Q: The binder in this discussion is a nanobody, and the surface it covers belongs to an Immunity 53 family protein from bacteria. The structures and outcomes are all computed; none is an experimental measurement. What does that surface look like, given these two chains, each numbered sequentially from its first residue?
Target sequence: MDALEWLQQWYLSQCDGDWEHDSGITIDTLDNPGWRMEINLWGTTFSDLTLERITVERTDDNWYHAWIENNKFELACGPLNLTEGIEVFKKLTER
Starting nanobody: QVQLVESGGGLVQAGGSLRLSCAASGSSISNDAMGWYRQAPGKQRELVATISSSGSTSYADSVKGRFTISRDNAKNTVYLQMNSLKPEDTAVYYCRHWKLSGRSFNAYWGQGTQVTVSS

Backbone model:
């Protein structure tokens, strides 16, 4: 299953009538260039997830950082690293 | 724009200790992740340690148990305590700052401080 398809299924699996109204997922572009993704974990079955900050800096356009802060999964990444960032989250949920 | 100034480097004998400081100015670091990299002659820069805004830390395997990263948000400063130093730790050490603000992910380097460990 490709990363985006997986994220859609995970999102649907967490919808309970409340979480998706006030919380959910945001994906936005960064002016670096790059992507930002934020997943609110509060109110999901994954609200107890922790993550030791991941820092990968390969080149100016090939990088990602992932961490959990304030019960949110945070990703910032280069323009072609969004799939890689989604895979980080997927692996966390599969532990 | 944040500026980062490292200090505390120098020459030390193997087995010795040094404490590096990274003083930040121009912006508060209290909500941001910080780190230390090092670059030995002829090698690529490598990540040594990180510390989150909440104080959670991570370390490269080569320094675990010997190095400790810490922060003092009131002084806008990050530290690297280096114990049991080895000649292999000889490098220029760089402070690293990461800030996610709106639609921008800014990453800054310090100027570096030399650490030389003699046998």
């Amino acid at each position: 299953m490709d990363a985006l398809e997986w994220l859609q299924q995970w999102y649907l699996s967490q919808c309970d009538g409340d979480w998706e109204h006030d919380s959910g997922i945001t994906i936005d572009t960064l002016d670096n260039p790059g992507w930002r993704m934020e997943i609110n974990l509060w109110g999901t079955t994954f609200s107890d997830l922790t993550l030791e900050r991941i820092t990968v800096e390969r080149t100016d356009d090939n990088w990602y950082h992932a961490w959990i802060e304030n019960n949110k999964f945070e990703l910032a990444c280069g323009p072609l690293n969004l799939t890689e960032g989604i895979e980080v989250f997927k692996k966390l949920t599969e532990r | 724009q944040v500026q980062l100034v490292e200090s505390g480097g120098g020459l030390v004998q193997a087995g010795g200790s040094l404490r590096l400081s990274c003083a930040a100015s121009g912006s508060s670091i209290s909500n941001d992740a910080m780190g230390w990299y090092r670059q030995a002659p002829g090698k690529q820069r490598e990540l040594v340690a990180t510390i989150s805004s909440s104080g959670s830390t991570s370390y490269a395997d080569s320094v675990k148990g010997r190095f400790t990263i810490s922060r003092d948000n009131a002084k806008n400063t990050v530290y690297l305590q280096m114990n049991s130093l080895k000649p292999e730790d000889t490098a220029v050490y760089y402070c690293r700052h990461w800030k996610l603000s709106g639609r921008s992910f800014n990453a800054y380097w310090g100027q570096g401080t030399q650490v030389t460990v003699s046998s």

A: It is a strand face edged by loops. The target's strands offer aromatic Trp63, His65 and Trp67, small Ala76, and charged Arg36 and Glu57. Its loops add Asp31, Asn32, Glu52 and Arg53. In the starting model, the nanobody reaches this surface mostly through CDR3. Arg96 forms a salt bridge with target Glu57, Trp98 packs around Thr55, Glu57 and His65, Leu100 lies on Arg36 and Trp67, and Phe105 sits against Trp63, His65 and Ala76. This starting design is the first current lead.

Q: Take Ser104Lys, in CDR3 beside the target's Asp31 loop. How does this mutant compare?

A: It is superior by the score and becomes the current lead, so Lys104 is carried forward. Ser104 hydrogen-bonds to target Asp31; Lys104 gives that up for light contact with Leu30, Asp31 and Asn32. The likely benefit is a positive charge near an acidic residue, though the contacts alone look no stronger.

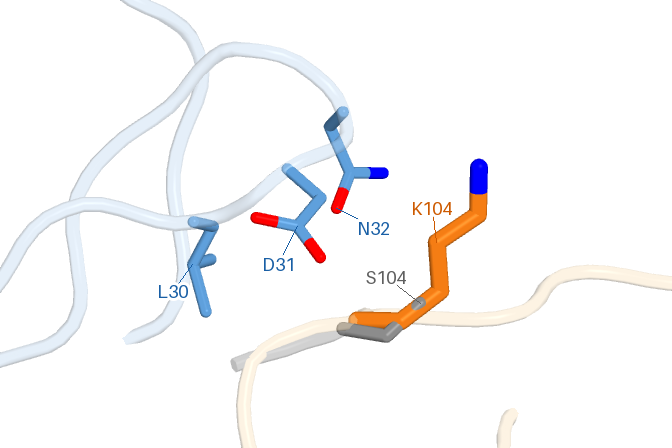
Ser104Lys in close-up, with the old side chain gray, the new one orange, and target residues Leu30, Asp31 and Asn32 blue. Here and below, any dashes link polar atoms that lie close in one sampled model; the text counts only contacts that most of the models share.

Q: The next mutant combines two CDR3 mutations, Gly102Ala and Phe105Asp. What happens?

A: Predicted affinity decreases sharply, and the current lead stands. In the lead, Gly102 lightly touches target Leu30 and Arg36. Phe105 packs on Trp63, His65 and Ala76, while its backbone hydrogen-bonds to Asn32. The model finds no reliable placement for the mutant, so its contacts can't be read. Swapping an aromatic ring for a negative charge among the target's aromatics plausibly hurts, but the pair doesn't separate the two mutations.

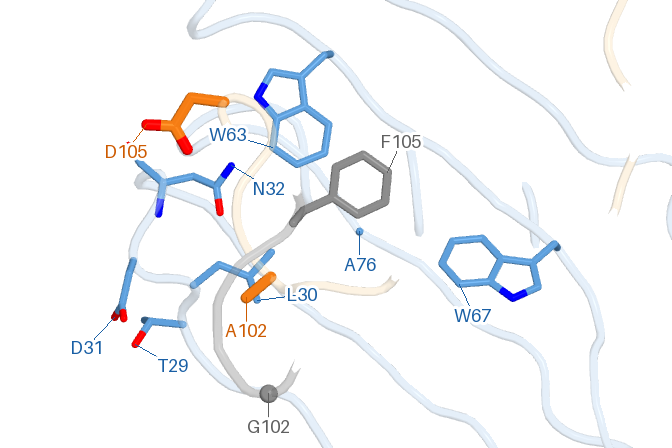
Gly102Ala and Phe105Asp laid onto the earlier design's pose, near target residues including Asn32, Trp63, Trp67 and Ala76.

Q: What about Phe105Gly on its own?

A: This mutant is far inferior by the score, so Phe105 stays. Again no dependable pose emerges. Glycine has no side chain to replace the ring that packs on target Trp63, His65 and Ala76, which is the probable reason. Here the loss belongs to position 105 alone.

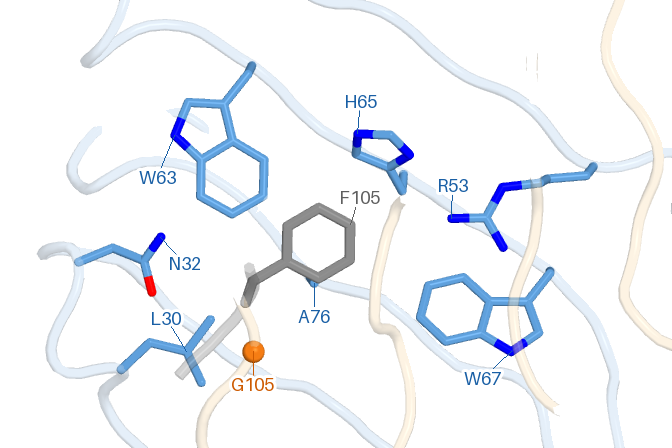
Phe105Gly laid onto the earlier design's pose, near target residues including Asn32, Trp63, His65 and Ala76.

Q: Arg96 lies at the start of CDR3. How does Arg96Gln fare?

A: Much worse: predicted affinity decreases by a large margin, and the lead keeps Arg96. The salt bridge to target Glu57 disappears, leaving Gln96 in only light contact with Arg53, Thr55, Glu57 and His65. Nearby, Tyr37 shifts its hydrogen bond from Glu57 to Thr55, while Ala33 and Leu47 lose their packing on Arg53 and Thr55. Trp98 gains packing on Arg53 and Phe105 on Trp67, evidently without compensating. Glutamine is polar but uncharged, so it probably can't replace arginine's attraction to Glu57.

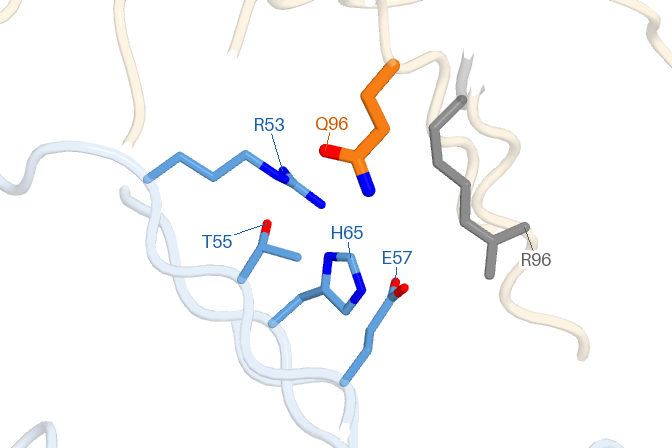
Arg96Gln in close-up with target residues Arg53, Thr55, Glu57 and His65.

Q: In CDR1, Ala33 faces target Arg53. What does Ala33Leu do there?

A: By the score it is far inferior to the current lead, which keeps Ala33. The contacts don't explain why. Leu33 still packs on Arg53, as Ala33 does, and Trp98 even gains a hydrogen bond to target His65. The bulkier side chain may fit poorly with its surroundings, but that is only a guess.

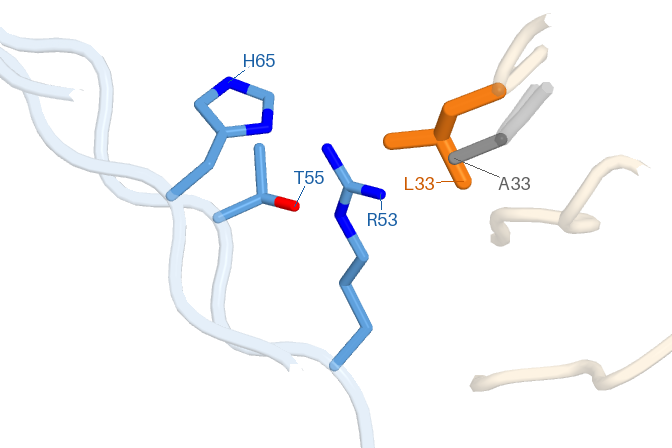
Ala33Leu in close-up with target residues Arg53, Thr55 and His65.

Q: Now two CDR3 mutations together, Arg103Thr and Phe105Leu?

A: The predicted affinity of this mutant decreases greatly, and neither mutation is kept. Arg103 in the lead hydrogen-bonds to target Thr29, including its backbone, and forms a salt bridge with Asp31. Thr103 keeps the backbone pairing with Asp31 and hydrogen-bonds to it, but loses the salt bridge and the Thr29 contacts. Leu105 retains the backbone bond to Asn32 and the packing on Trp63 and His65, but not on Ala76. Lys104 now packs on Asp31. Lost charge and lost aromaticity are both plausible causes, and this pair can't apportion them.

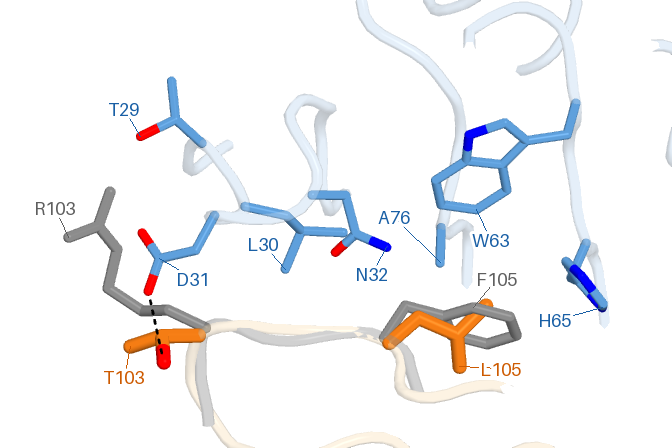
Arg103Thr and Phe105Leu in close-up, with target residues including Thr29, Asp31, Trp63, His65 and Ala76.

Q: And Phe105Pro?

A: Far inferior by the score; the lead still carries Phe105. The model offers no trustworthy pose, so there are no new contacts to compare with the old packing on target Trp63, His65 and Ala76. Proline is smaller and not aromatic, which probably makes it a poor substitute against this surface.

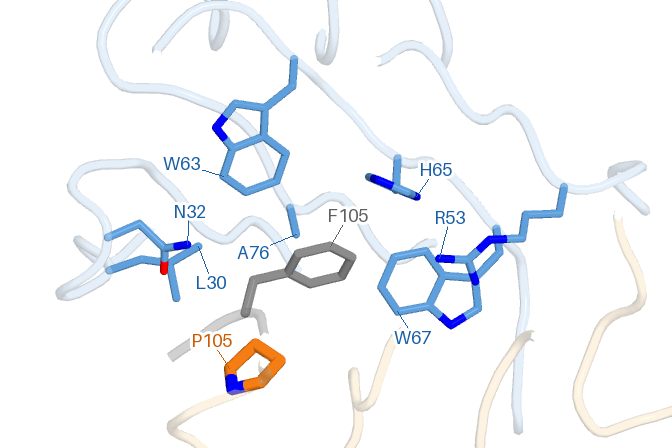
Phe105Pro laid onto the earlier design's pose, near target residues including Asn32, Trp63, His65 and Ala76.

Q: Suppose tyrosine goes in at two places, Ala33Tyr in CDR1 and Arg96Tyr in CDR3?

A: A large drop in predicted affinity follows, and the current lead is unchanged. Ala33's packing on target Arg53 and Arg96's salt bridge with Glu57 give way to a model without a dependable pose. Tyrosine lacks arginine's positive charge, so losing the attraction to Glu57 is a reasonable suspect. The extra bulk at position 33 could also contribute.

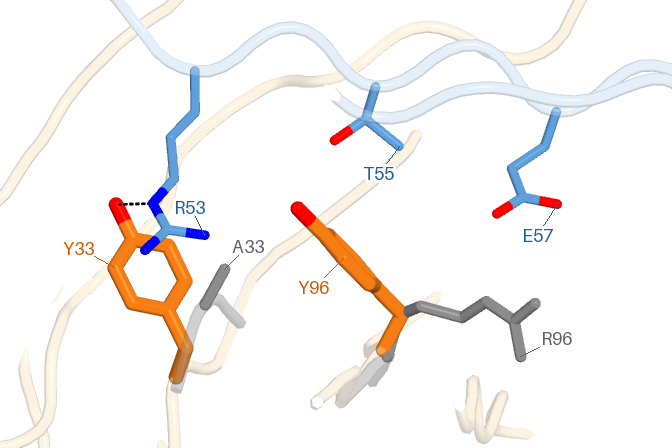
Ala33Tyr and Arg96Tyr in close-up with target residues Arg53, Thr55 and Glu57.

Q: Ser58 sits in CDR2, close to target Glu52. What does Ser58Lys change?

A: Almost nothing: it is level with the current lead by the score, and the lead keeps Ser58. Both side chains pack on Glu52. Lysine's opposite charge might be expected to help, but no salt bridge appears in the model, which may be why the score doesn't move.

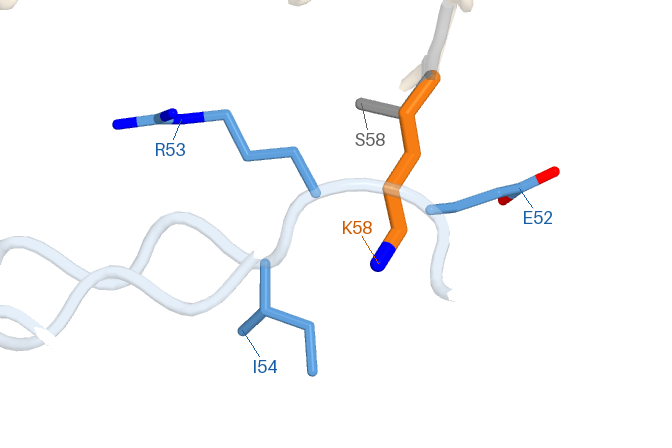
Ser58Lys in close-up with target residues Glu52, Arg53 and Ile54.

Q: The next mutant pairs Lys104Ser with Ala107Val, both in CDR3. What is the result?

A: It is far inferior by the score, so Lys104 and Ala107 remain. Ser104 regains its hydrogen bond to target Asp31, but Arg103 loses its salt bridge with that same residue. Ala107 only grazes Glu57, and Val107 makes no steady contact. Giving up a positive charge beside Asp31 fits the earlier preference for lysine over serine. How much Val107 adds to the loss remains open.

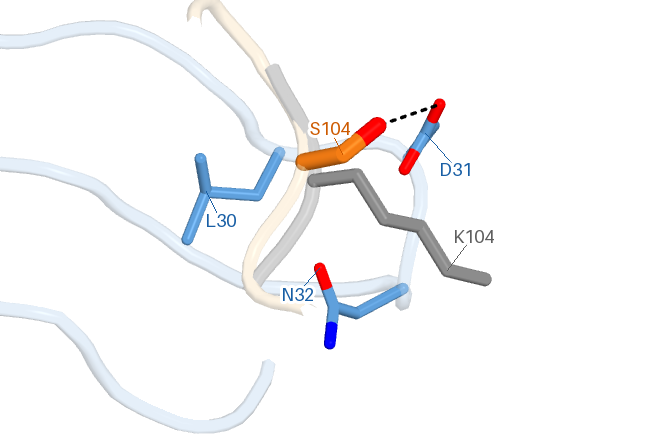
Lys104Ser in close-up with target residues Leu30, Asp31 and Asn32.

Q: Gly102 returns, this time as Gly102Asp alone. How does it do?

A: Predicted affinity decreases, though not drastically, and Gly102 stays. The residue itself touches target Leu30 and Arg36 lightly before and after. Around it, Leu100 gains packing on Leu30 and the backbone of Ser101 hydrogen-bonds to Arg36, while Arg103 loses its hydrogen bonds to Thr29. A larger, charged side chain in place of glycine may disturb this stretch of the loop.

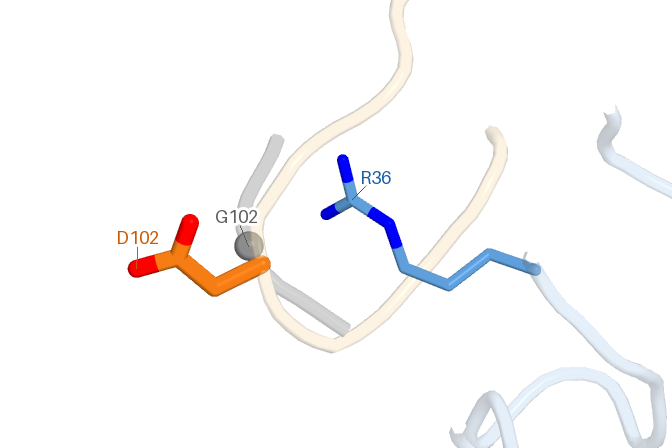
Gly102Asp in close-up with target residue Arg36.

Q: What about Thr57Arg, in CDR2?

A: The score is essentially unchanged, and the lead keeps Thr57. Both Thr57 and Arg57 make only slight contact with target Glu52. Arg103 loses its hydrogen bond to the backbone of Thr29, with no visible penalty. Arginine's charge apparently finds no firm partner here.

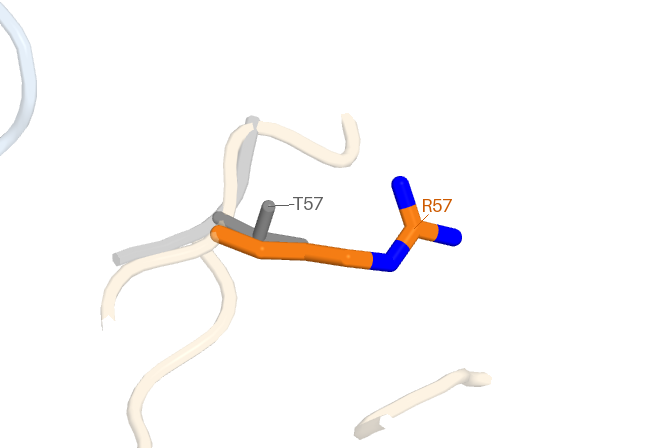
Thr57Arg in close-up, with no target residue near enough to be drawn.

Q: Next, Ser58Asn in CDR2 together with Lys104Ser in CDR3?

A: This mutant is inferior by the score, and neither mutation enters the lead. On paper it gains polar contacts: Asn58 hydrogen-bonds to target Glu52 where Ser58 packs, and Ser104 hydrogen-bonds to Asp31. Losing lysine's charge near Asp31 is the likelier problem, given the direct comparison at position 104. The part played by Asn58 is not isolated.

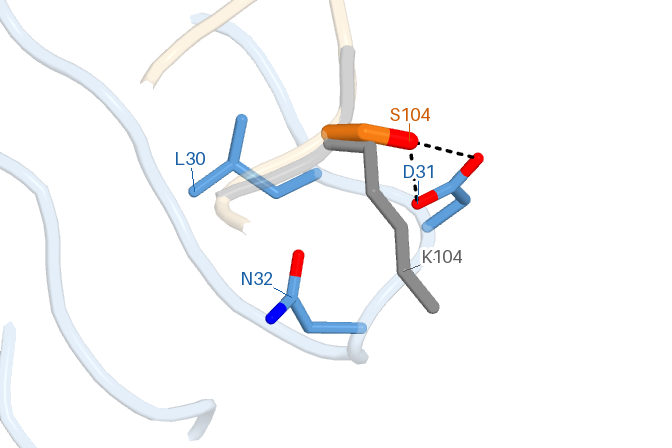
Lys104Ser in close-up with target residues Leu30, Asp31 and Asn32.

Q: And Thr57Ala?

A: It ties with the current lead, which keeps Thr57. Alanine grazes target Glu52 much as threonine does. With so little contact to begin with, trimming the side chain probably costs little.

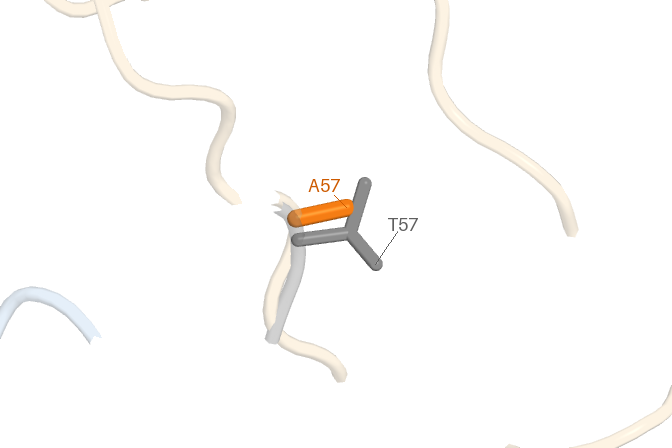
Thr57Ala in close-up, with no target residue near enough to be drawn.

Q: Consider Thr57Lys in CDR2 combined with Trp98Gln in CDR3. What does the model say?

A: Predicted affinity decreases heavily, and the lead holds. Trp98 normally packs on target Thr55, Glu57 and His65 and hydrogen-bonds to Glu57; the mutant has no reliable pose. Since position 57 tolerates both arginine and alanine, the loss of the large aromatic at 98 is the stronger suspect, though Lys57 is not tested alone.

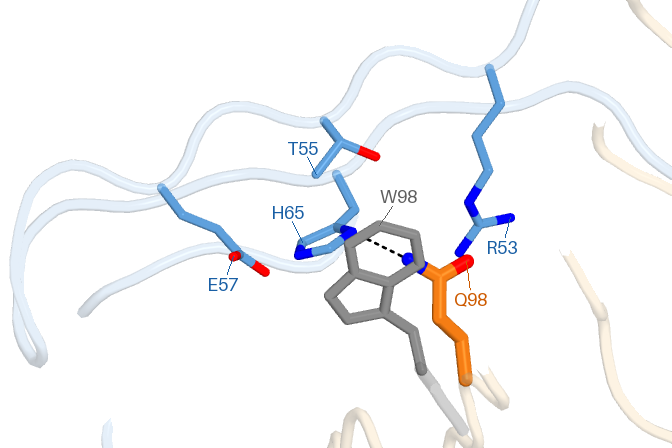
Trp98Gln in close-up with target residues Arg53, Thr55, Glu57 and His65.

Q: Another pair follows, Ser58Gln with Trp98Asn. Does it behave differently?

A: No, it is also far inferior by the score, and Ser58 and Trp98 stay. Once more the model can't place the mutant convincingly, so the packing of Trp98 on target Thr55, Glu57 and His65 has no readable replacement. Asparagine is small and polar, a doubtful stand-in for a broad aromatic ring. Gln58 could still share the blame.

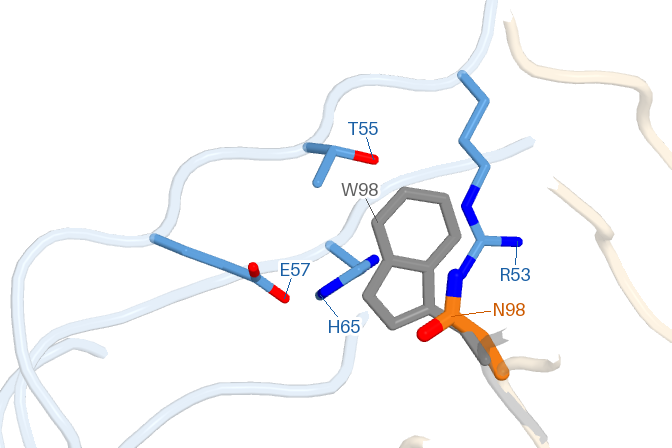
Trp98Asn in close-up with target residues Arg53, Thr55, Glu57 and His65.

Q: Ala33Leu comes back, now joined by Leu100Trp in CDR3. What happens with both?

A: The pair is superior by the score and becomes the current lead, carrying Leu33 and Trp100 forward with Lys104. Leu33 packs on target Arg53, as Ala33 does. Leu100 packs on Arg36 and Trp67, whereas Trp100 covers Leu30, Arg36 and Ala76. Elsewhere, the backbone of Tyr59 hydrogen-bonds to Glu52, Lys64 forms a salt bridge with Glu52, and Trp98 adds a hydrogen bond to His65; Phe105 gives up Ala76. Leu33 alone scores far worse, so the gain depends on its partner, perhaps through tryptophan's larger surface. Trp100 without Leu33 is untested.

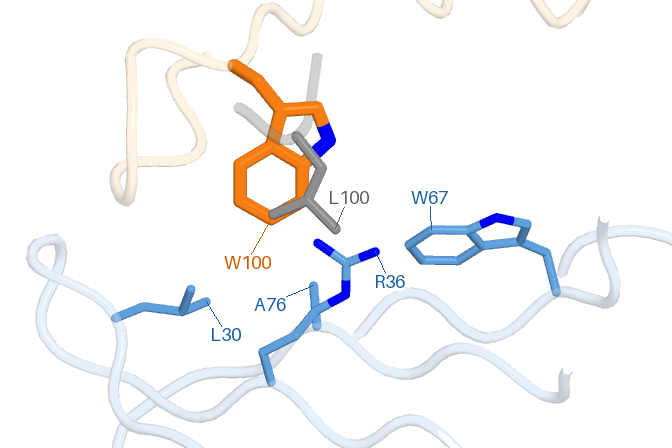
Leu100Trp in close-up with target residues Leu30, Arg36, Trp67 and Ala76.

Q: On this new lead, what does Thr50Ala do in CDR2?

A: Predicted affinity decreases, and Thr50 stays. Threonine lightly touches target Arg53 and Thr55, while alanine makes no steady contact with the target. The smaller side chain probably gives up a modest but useful contact.

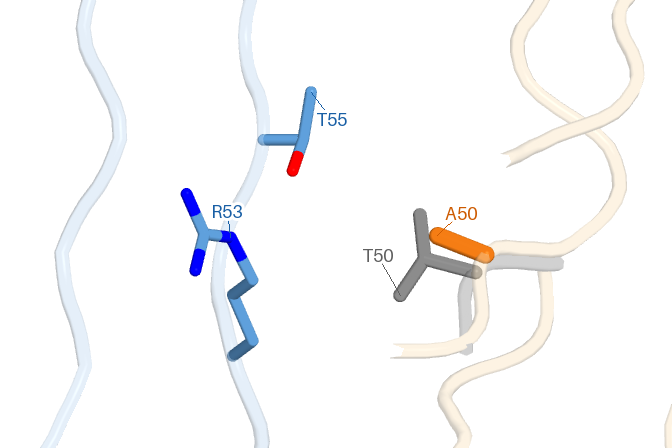
Thr50Ala in close-up with target residues Arg53 and Thr55.

Q: Which design is best overall, then?

A: The current lead, with Ala33Leu, Leu100Trp and Ser104Lys. It is far superior to the starting design by the score, and its interface is modelled with confidence.
Best design: QVQLVESGGGLVQAGGSLRLSCAASGSSISNDLMGWYRQAPGKQRELVATISSSGSTSYADSVKGRFTISRDNAKNTVYLQMNSLKPEDTAVYYCRHWKWSGRKFNAYWGQGTQVTVSS

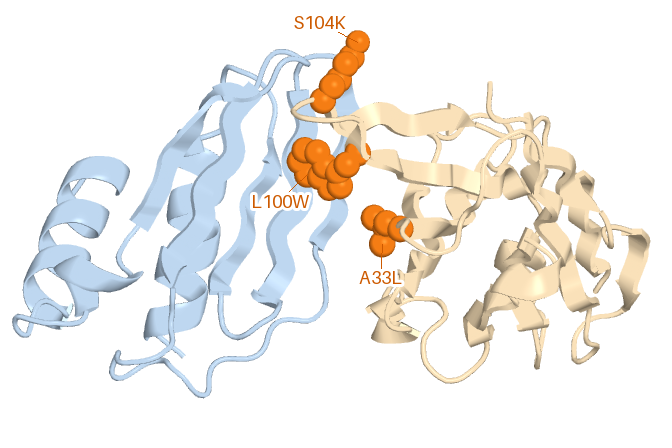
The whole final complex, with the target pale blue, the nanobody pale orange, and the side chains that differ from the start shown as orange spheres.

Q: What does this target want from a binder?

A: The predictions favor a CDR3 that combines aromatic packing with positive charge. Position 105 should stay phenylalanine against target Trp63 and His65: glycine and proline each fail alone, and the pairs containing aspartate or leucine fail too. Position 98 appears to need tryptophan near Thr55, Glu57 and His65, although its polar replacements are tested only alongside CDR2 mutations. At position 96, arginine suits Glu57; uncharged glutamine is a poor substitute, and tyrosine fares badly in a pair.

Near Asp31, lysine is preferred to serine at 104, even though serine makes the clearer hydrogen bond. Arg103 also looks valuable there, but its only replacement comes with a change at 105. Gly102 is best left small and uncharged: aspartate is inferior, and alanine is seen only in a failed pair.

Tryptophan at 100 and leucine at 33 are favored together. Leucine at 33 is unfavorable without that partner, so the two positions should be considered jointly. In CDR2, Thr50 merits keeping, while 57 and 58 tolerate the single changes tried and offer little leverage. The patterns to avoid are stripping aromatics from 98 or 105, removing positive charge facing Glu57 or Asp31, and counting hydrogen bonds as if each one guaranteed a better score.